Target, a bacterial YcfA-like protein: MWYYNFVTKRQKRLEKVRNNPKNVRFEELDQLLLEFGFKRRQPRSGSSHFIYIRGQLRLTIPMNRPHLREVYVKSVVKLLDEIENE

Starting binder, a nanobody: QVQLQESGGGLVMTGGSLRLSCAVSGRTSGLQDMAWFRQAPGKEREFVSGMLLIVGTAYSADSVKDRFTISRDKTKNTVYLQMNSLKPEDTAVYYCAAALTWNLYDDIKPEDFDYWGQGTQVTVSS

Backbone model:
Amino acid sequence: MWYYNFVTKRQKRLEKVRNNPKNVRFEELDQLLLEFGFKRRQPRSGSSHFIYIRGQLRLTIPMNRPHLREVYVKSVVKLLDEIENE
Amino acid sequence: QVQLQESGGGLVMTGGSLRLSCAVSGRTSGLQDMAWFRQAPGKEREFVSGMLLIVGTAYSADSVKDRFTISRDKTKNTVYLQMNSLKPEDTAVYYCAAALTWNLYDDIKPEDFDYWGQGTQVTVSS
Repeated sequence: MWYYNFVTKRQKRLEKVRNNPKNVRFEELDQLLLEFGFKRRQPRSGSSHFIYIRGQLRLTIPMNRPHLREVYVKSVVKLLDEIENE
Repeated sequence: QVQLQESGGGLVMTGGSLRLSCAVSGRTSGLQDMAWFRQAPGKEREFVSGMLLIVGTAYSADSVKDRFTISRDKTKNTVYLQMNSLKPEDTAVYYCAAALTWNLYDDIKPEDFDYWGQGTQVTVSS
């Protein structure tokens, strides 16, 4: 039940992001990446972005934007779909 | 440790097409992103089109997005730029670039890329 509840929450968040990619805040995408097993770190240089790492996957998301661009959100959703289907 | 080699540049008439190739060799396993940049005489190097290698998603500058298409051949470790409906303002040296990090920024800058080819000249005549 608790494992099922975690997967259901992650899937609901993924579907929310998929269905409304124009209104995704950094915090929502951050939580989604963490739920998919990415590790978050901030670069040593103190830049305005986080690095997310999962195996060979490495991506950087800016922290100081009110909304992420739709094309980036859609690309992340596509990436997460490929992770689930592998 | 990564080498990039562009080819396919040349002289073409306005309205014509060219296909650029970028062969990738060396330690390619860590590459996350590949892109084409161009530099016209007297101008800064500017982003043209890129591909997020993990998912195969293409992204392009607004000025070329209806005319240029980036693609890849995974079996040949090669990335392509199909350039259609060429205009004199497309005249530039075109550079292939590769990055170790997928950067989700609004501005795509040369400093976001870790490896560069030597460039190939594209000249579009009237």

Numbering runs sequentially along each chain. The site spans a target strand (L57 to P62), a helix (including Y72 to E82) and nearby loops. The binder's CDR3 pairs with the strand, backbone to backbone, while CDR2 meets the helix. All structures and binding effects here are computed, not measured. Each mutant is built on the reference, the best design so far.

## Mutant 1

Q: Binder T101, in CDR3, rests against target R58 and L59. With T101->K, is the predicted complex more or less stable?

A: About equally stable, so the reference stays. Lysine keeps R58 but leaves L59, suggesting that this position tolerates change.

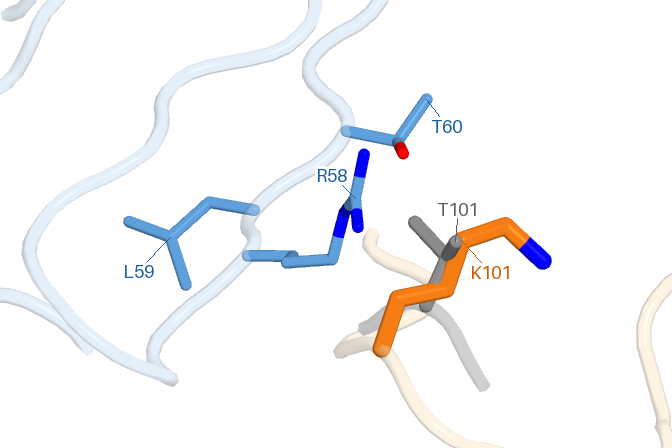
T101->K beside target R58, L59 and T60, with the old side chain gray, the new one orange and the target blue. Only one of the repeated predictions is pictured each time, with dashes for its possible hydrogen bonds; a bond that most other predictions lack is treated as absent in the text.

## Mutant 2

Q: Binder I54, in CDR2, touches target L57. For predicted binding, is I54->R an improvement or a regression?

A: An improvement, and the new reference. Arginine keeps L57, adds L79 and forms salt bridges with E82 and E86. It probably suits a spot where hydrophobic surface borders acidic residues.

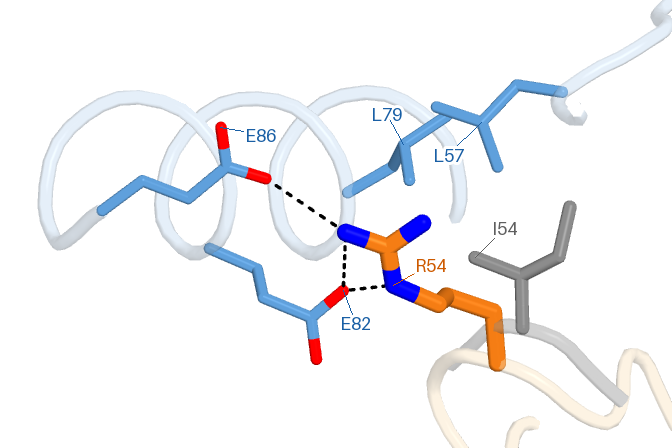
I54->R with target L57, L79, E82 and E86.

## Mutant 3

Q: Binder V55 lies against target K78 and L79, while L104 contacts I61 and Y72 and pairs with T60's backbone. With V55->E and L104->Y, does predicted binding strengthen?

A: No, it weakens greatly, and both are dropped. No reliable binding arrangement emerges. Either replacement may put a polar group on hydrophobic surface, but their effects cannot be separated.

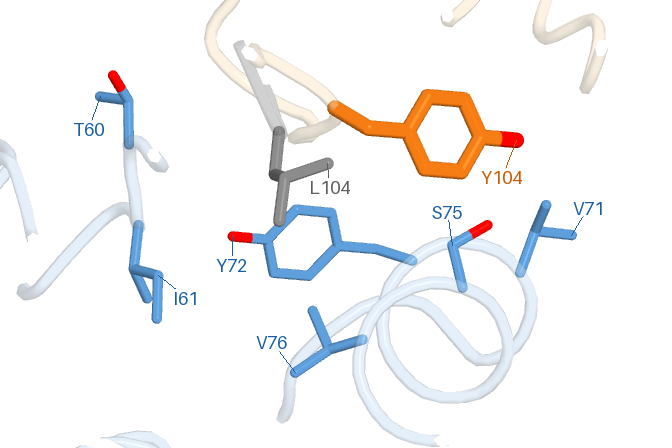
L104->Y with target T60, I61, V71, Y72, S75 and V76.

## Mutant 4

Q: Binder L100 grazes target R58, and L104 sits against I61 and Y72. With L100->F and L104->F, is binding predicted to be tighter or looser?

A: Tighter, and both are kept. F100 still only grazes R58, whereas F104 retains leucine's contacts and adds L59 and V76. Fuller packing between strand and helix is a plausible cause, though neither replacement is tested alone.

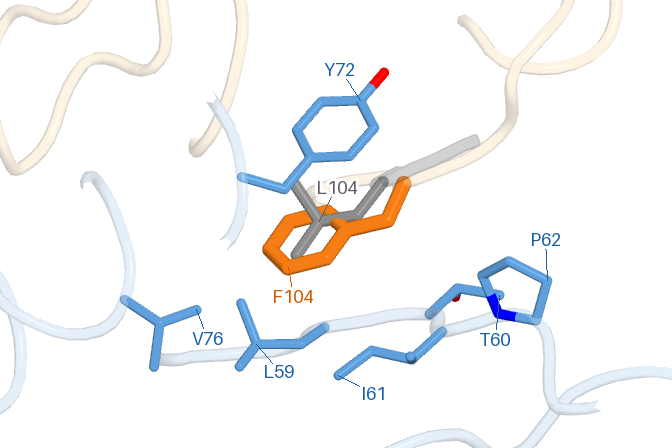
L104->F among target L59, T60, I61, P62, Y72 and V76.

## Mutant 5

Q: Binder Q32, in CDR1, hydrogen-bonds to target Q56's backbone and touches L57, while T101 meets R58 and L59. Do Q32->N and T101->H make the modelled complex more or less stable?

A: Less stable, so neither stays. The shorter N32 keeps its hydrogen bond but loses L57, H101 loses L59, and binder N103 loses a hydrogen bond to T60. Together these may loosen the hold on the strand.

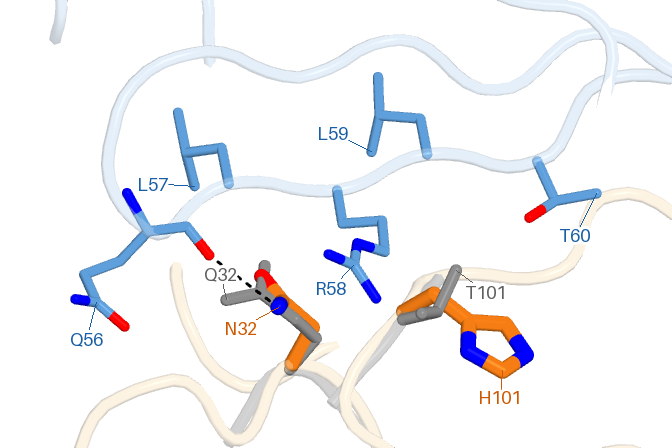
Q32->N and T101->H along target Q56 to T60.

## Mutant 6

Q: Binder D106, in CDR3, forms a salt bridge with target R65. Is D106->F a predicted improvement or regression?

A: A regression, and it is set aside. The ring lies against R65 and R69, but the salt bridge goes, as does binder V55's contact with S75. In this setting, the new packing apparently fails to compensate.

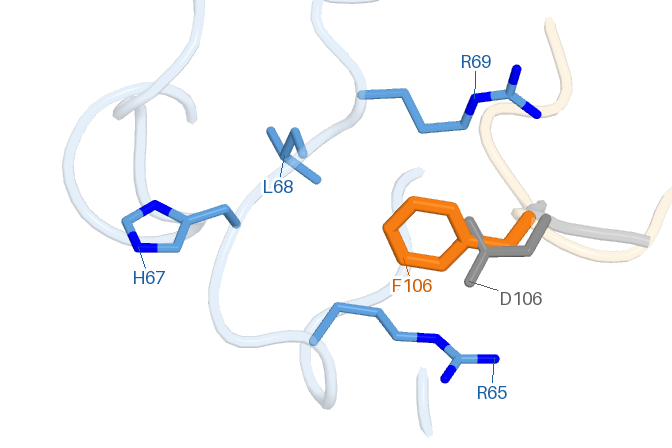
D106->F beside target R65, H67, L68 and R69.

## Mutant 7

Q: Binder S29, in CDR1, brushes target Q56. Does S29->F strengthen predicted binding?

A: No, it weakens, and serine stays. The ring settles against Q56, but binder F104 loses I61 and its backbone pairing with T60. Bulk at this edge may shift the binder out of place.

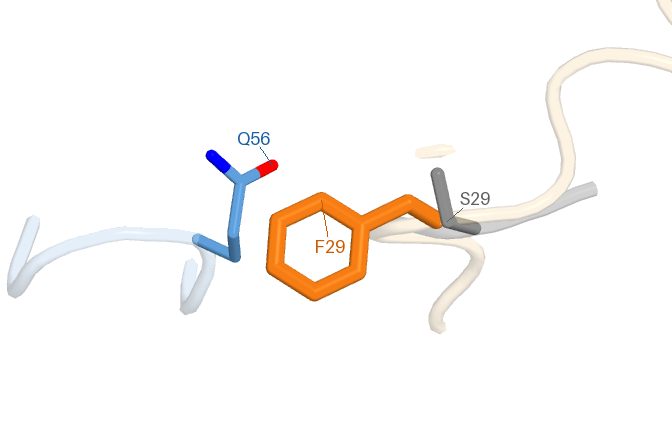
S29->F next to target Q56.

## Mutant 8

Q: Binder R54 touches target L79 and pairs with E82 and E86, while I108, in CDR3, skims Y72. With R54->N and I108->N, is modelled binding tighter or looser?

A: Much looser, and both are discarded. N54 only grazes L57, L79 and E82, N108 makes no lasting contact, and binder F104's backbone pairing with T60 goes. Asparagine may be too short at 54, though I108->N could share the blame.

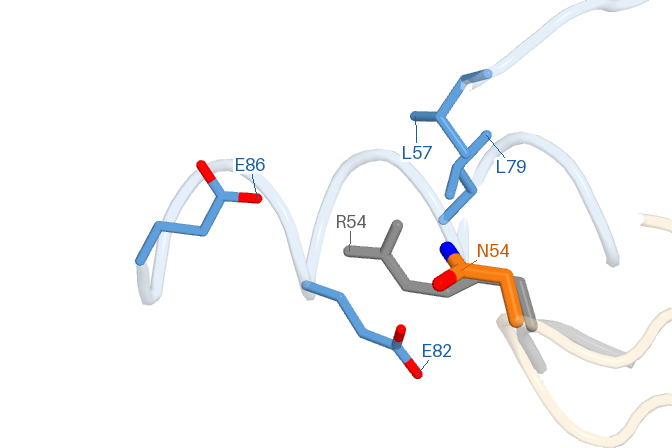
R54->N with target L57, L79, E82 and E86.

## Mutant 9

Q: Binder T101 meets target R58 and L59, F104 nestles among L59, I61, Y72 and V76, and D106 pairs with R65. Do T101->I, F104->K and D106->G leave the predicted complex more or less stable?

A: Far less stable, with no trustworthy placement of the binder, so none is kept. A charge in the hydrophobic pocket is a likely problem, but glycine also removes a salt bridge, and no single cause is isolated.

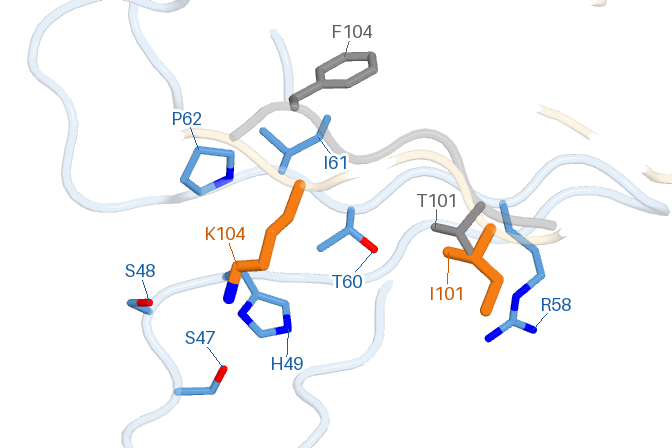
F104->K and T101->I, laid onto the earlier design's pose, near target H49, R58, T60, I61 and P62.

## Mutant 10

Q: Binder G30, in CDR1, makes glancing contact with target Q56. Is G30->S a predicted improvement or regression?

A: Neither; it performs on par, and glycine stays. Serine's contact is just as faint, so this edge seems to have room for it without rewarding it.

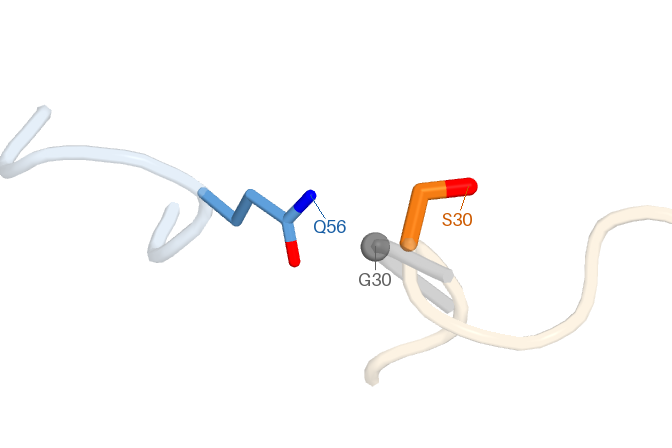
G30->S near target Q56.

## Mutant 11

Q: Binder L52, in CDR2, skims target S75, and D106 pairs with R65. With L52->F and D106->F, does predicted binding strengthen?

A: Yes, greatly, and this becomes the reference. F52 lies against Y72 and S75, and F106 against R65, L68 and R69. Binder Y59 gains V71, and T101 gains hydrogen bonds to R58 and T60. Since D106->F alone is a regression, L52->F makes the difference, probably by filling space against the helix. Whether it needs F106 is untested.

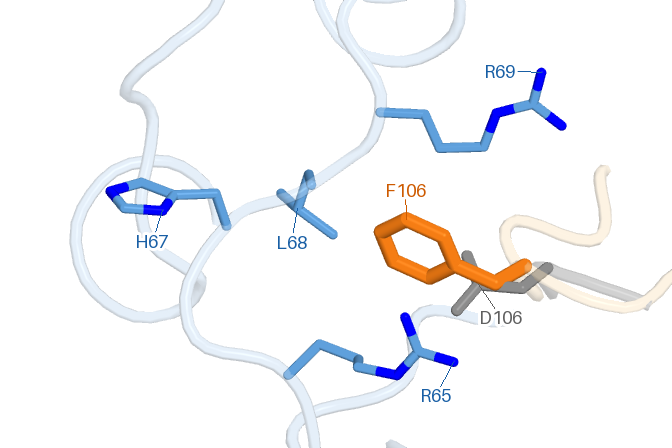
D106->F against target R65, H67, L68 and R69.

## Mutant 12

Q: Binder T101 hydrogen-bonds to target R58 and T60, and F104 touches target L29, L59, I61, Y72 and V76. With T101->S and F104->W, is binding expected to be tighter or looser?

A: Looser, so both are dropped. Serine preserves threonine's contacts. Tryptophan reaches L68 and V73 but leaves L59, while binder F52 slips off Y72 and S75. The larger ring may crowd the interface, though it is not tested alone.

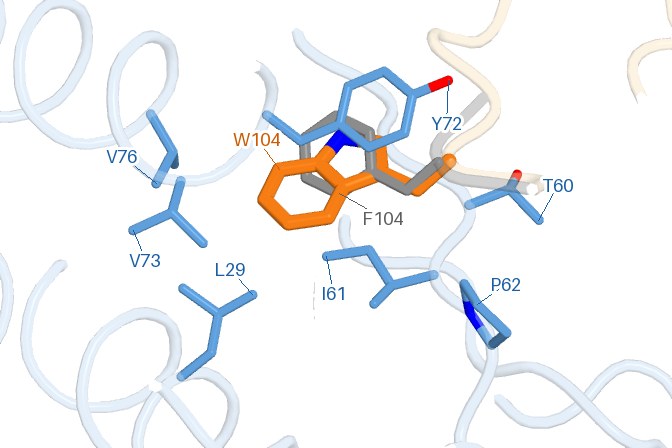
F104->W among target L29, T60, I61, P62, Y72, V73 and V76.

## Mutant 13

Q: Binder V55 touches target K78 and L79, and F106 rests along R65, L68 and R69. Do V55->E and F106->Q make the computed complex more or less stable?

A: Far less stable, and neither is kept. E55 hydrogen-bonds to S75 and stays against K78 but loses L79, while Q106 merely brushes H67 and R69. Both give up nonpolar packing, which the new hydrogen bond apparently cannot replace.

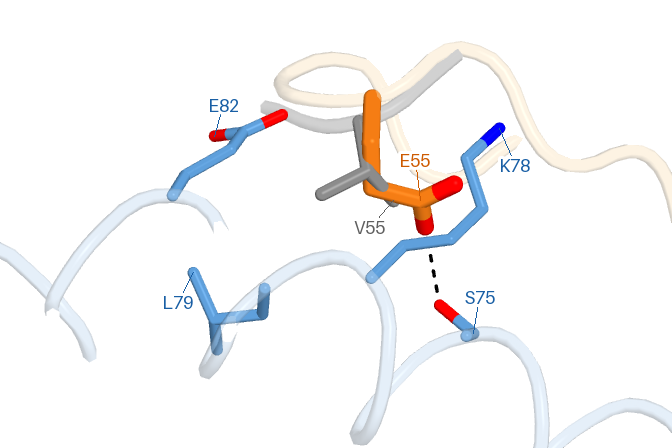
V55->E beside target S75, K78, L79 and E82.

## Mutant 14

Q: Binder V55 sits against target K78 and L79, and T101 hydrogen-bonds to R58 and T60. Is V55->N with T101->A a predicted improvement or regression?

A: A large regression, with no dependable model of the complex, and both are discarded. Alanine removes a hydroxyl, and asparagine puts a polar group beside L79. Every mutant with a polar residue at 55 fares badly, though each carries another replacement.

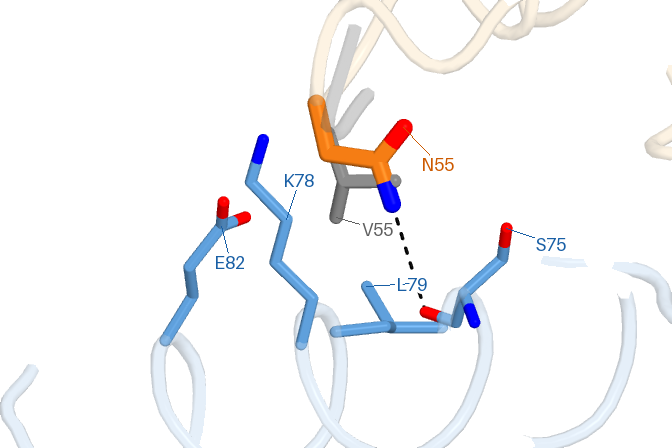
V55->N with target S75, K78, L79 and E82.

## Mutant 15

Q: Binder R54 touches target L79 and forms salt bridges with E82 and E86. Does R54->H strengthen predicted binding?

A: No, it stays about the same, and arginine remains. Histidine contacts L57 and L79 and hydrogen-bonds to E82. Packing combined with a polar link seems able to stand in for the salt bridges.

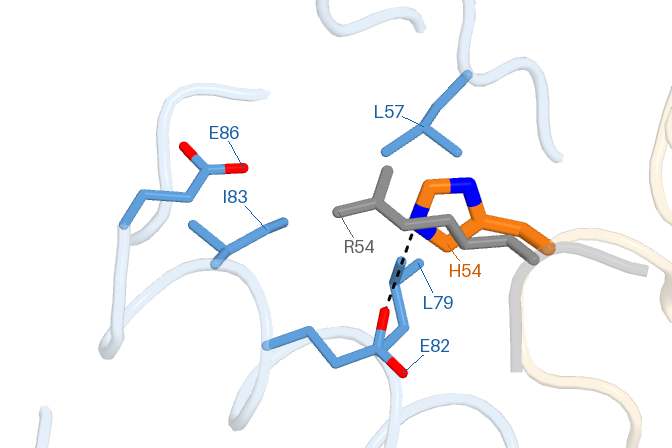
R54->H with target L57, L79, E82, I83 and E86.

## Mutant 16

Q: Binder N103, in CDR3, lightly touches target T60 and Y72. With N103->S, is predicted binding tighter or looser?

A: Looser, so asparagine stays. Serine makes the same faint contacts, while neighboring F104 loses target L59. Asparagine may help shape the loop, but the contacts explain little.

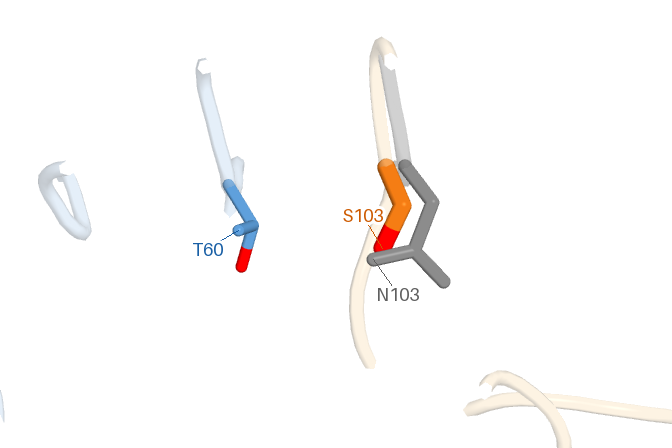
N103->S near target T60.

## Mutant 17

Q: Binder D33 (CDR1) and G56 (CDR2) make no lasting target contact, while T101 hydrogen-bonds to target R58 and T60. With D33->T, G56->E and T101->K, is the predicted complex more or less stable?

A: More stable, and all three are kept. T33 and E56 remain clear of the target, and K101 touches R58 without threonine's hydrogen bonds. These contacts do not explain the gain, and no one replacement can be credited.

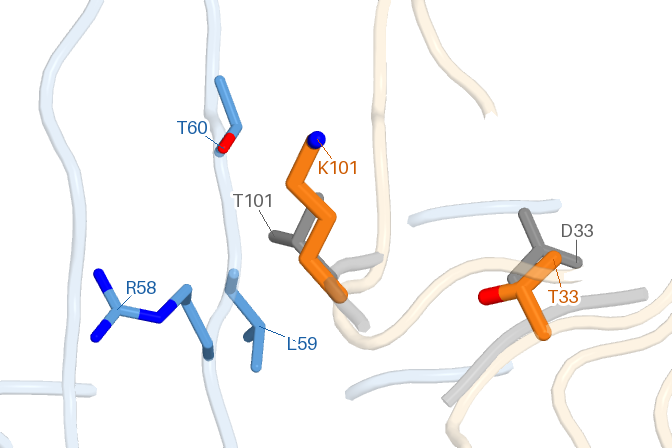
T101->K and D33->T, with target R58, L59 and T60.

## The overall best

Mutant 17 is predicted to bind far better than the start. It carries D33->T, L52->F, I54->R, G56->E, L100->F, T101->K, L104->F and D106->F.

Final sequence: QVQLQESGGGLVMTGGSLRLSCAVSGRTSGLQTMAWFRQAPGKEREFVSGMFLRVETAYSADSVKDRFTISRDKTKNTVYLQMNSLKPEDTAVYYCAAAFKWNFYFDIKPEDFDYWGQGTQVTVSS

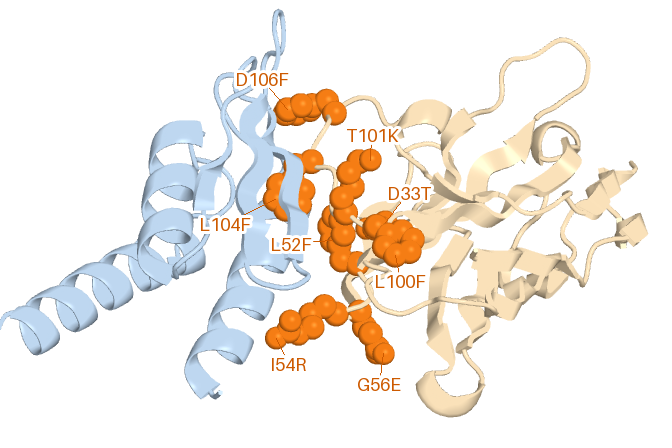
The final complex, with the target pale blue, the binder pale orange and the changed side chains as orange spheres.

## What this target wants

The predictions favor a CDR3 that pairs with the target strand through the backbones of W102 and F104 and fills the hydrophobic surface between strand and helix. Phenylalanine suits 104, against target L59, I61, Y72 and V76. Binder W102 and Y105 contact the target extensively but are never varied.

Along the helix, the predictions favor an aromatic ring at binder 52, nonpolar valine at 55, and arginine or histidine at 54 to reach both target L79 and E82. Phenylalanine at 106 does well only in company with F52. Position 101 accepts threonine or lysine, and 103 prefers asparagine to serine.

The models argue against bulk at binder 29 and, less certainly because these come with other replacements, against polar residues at 55, asparagine at 54, and tyrosine, tryptophan or lysine at 104.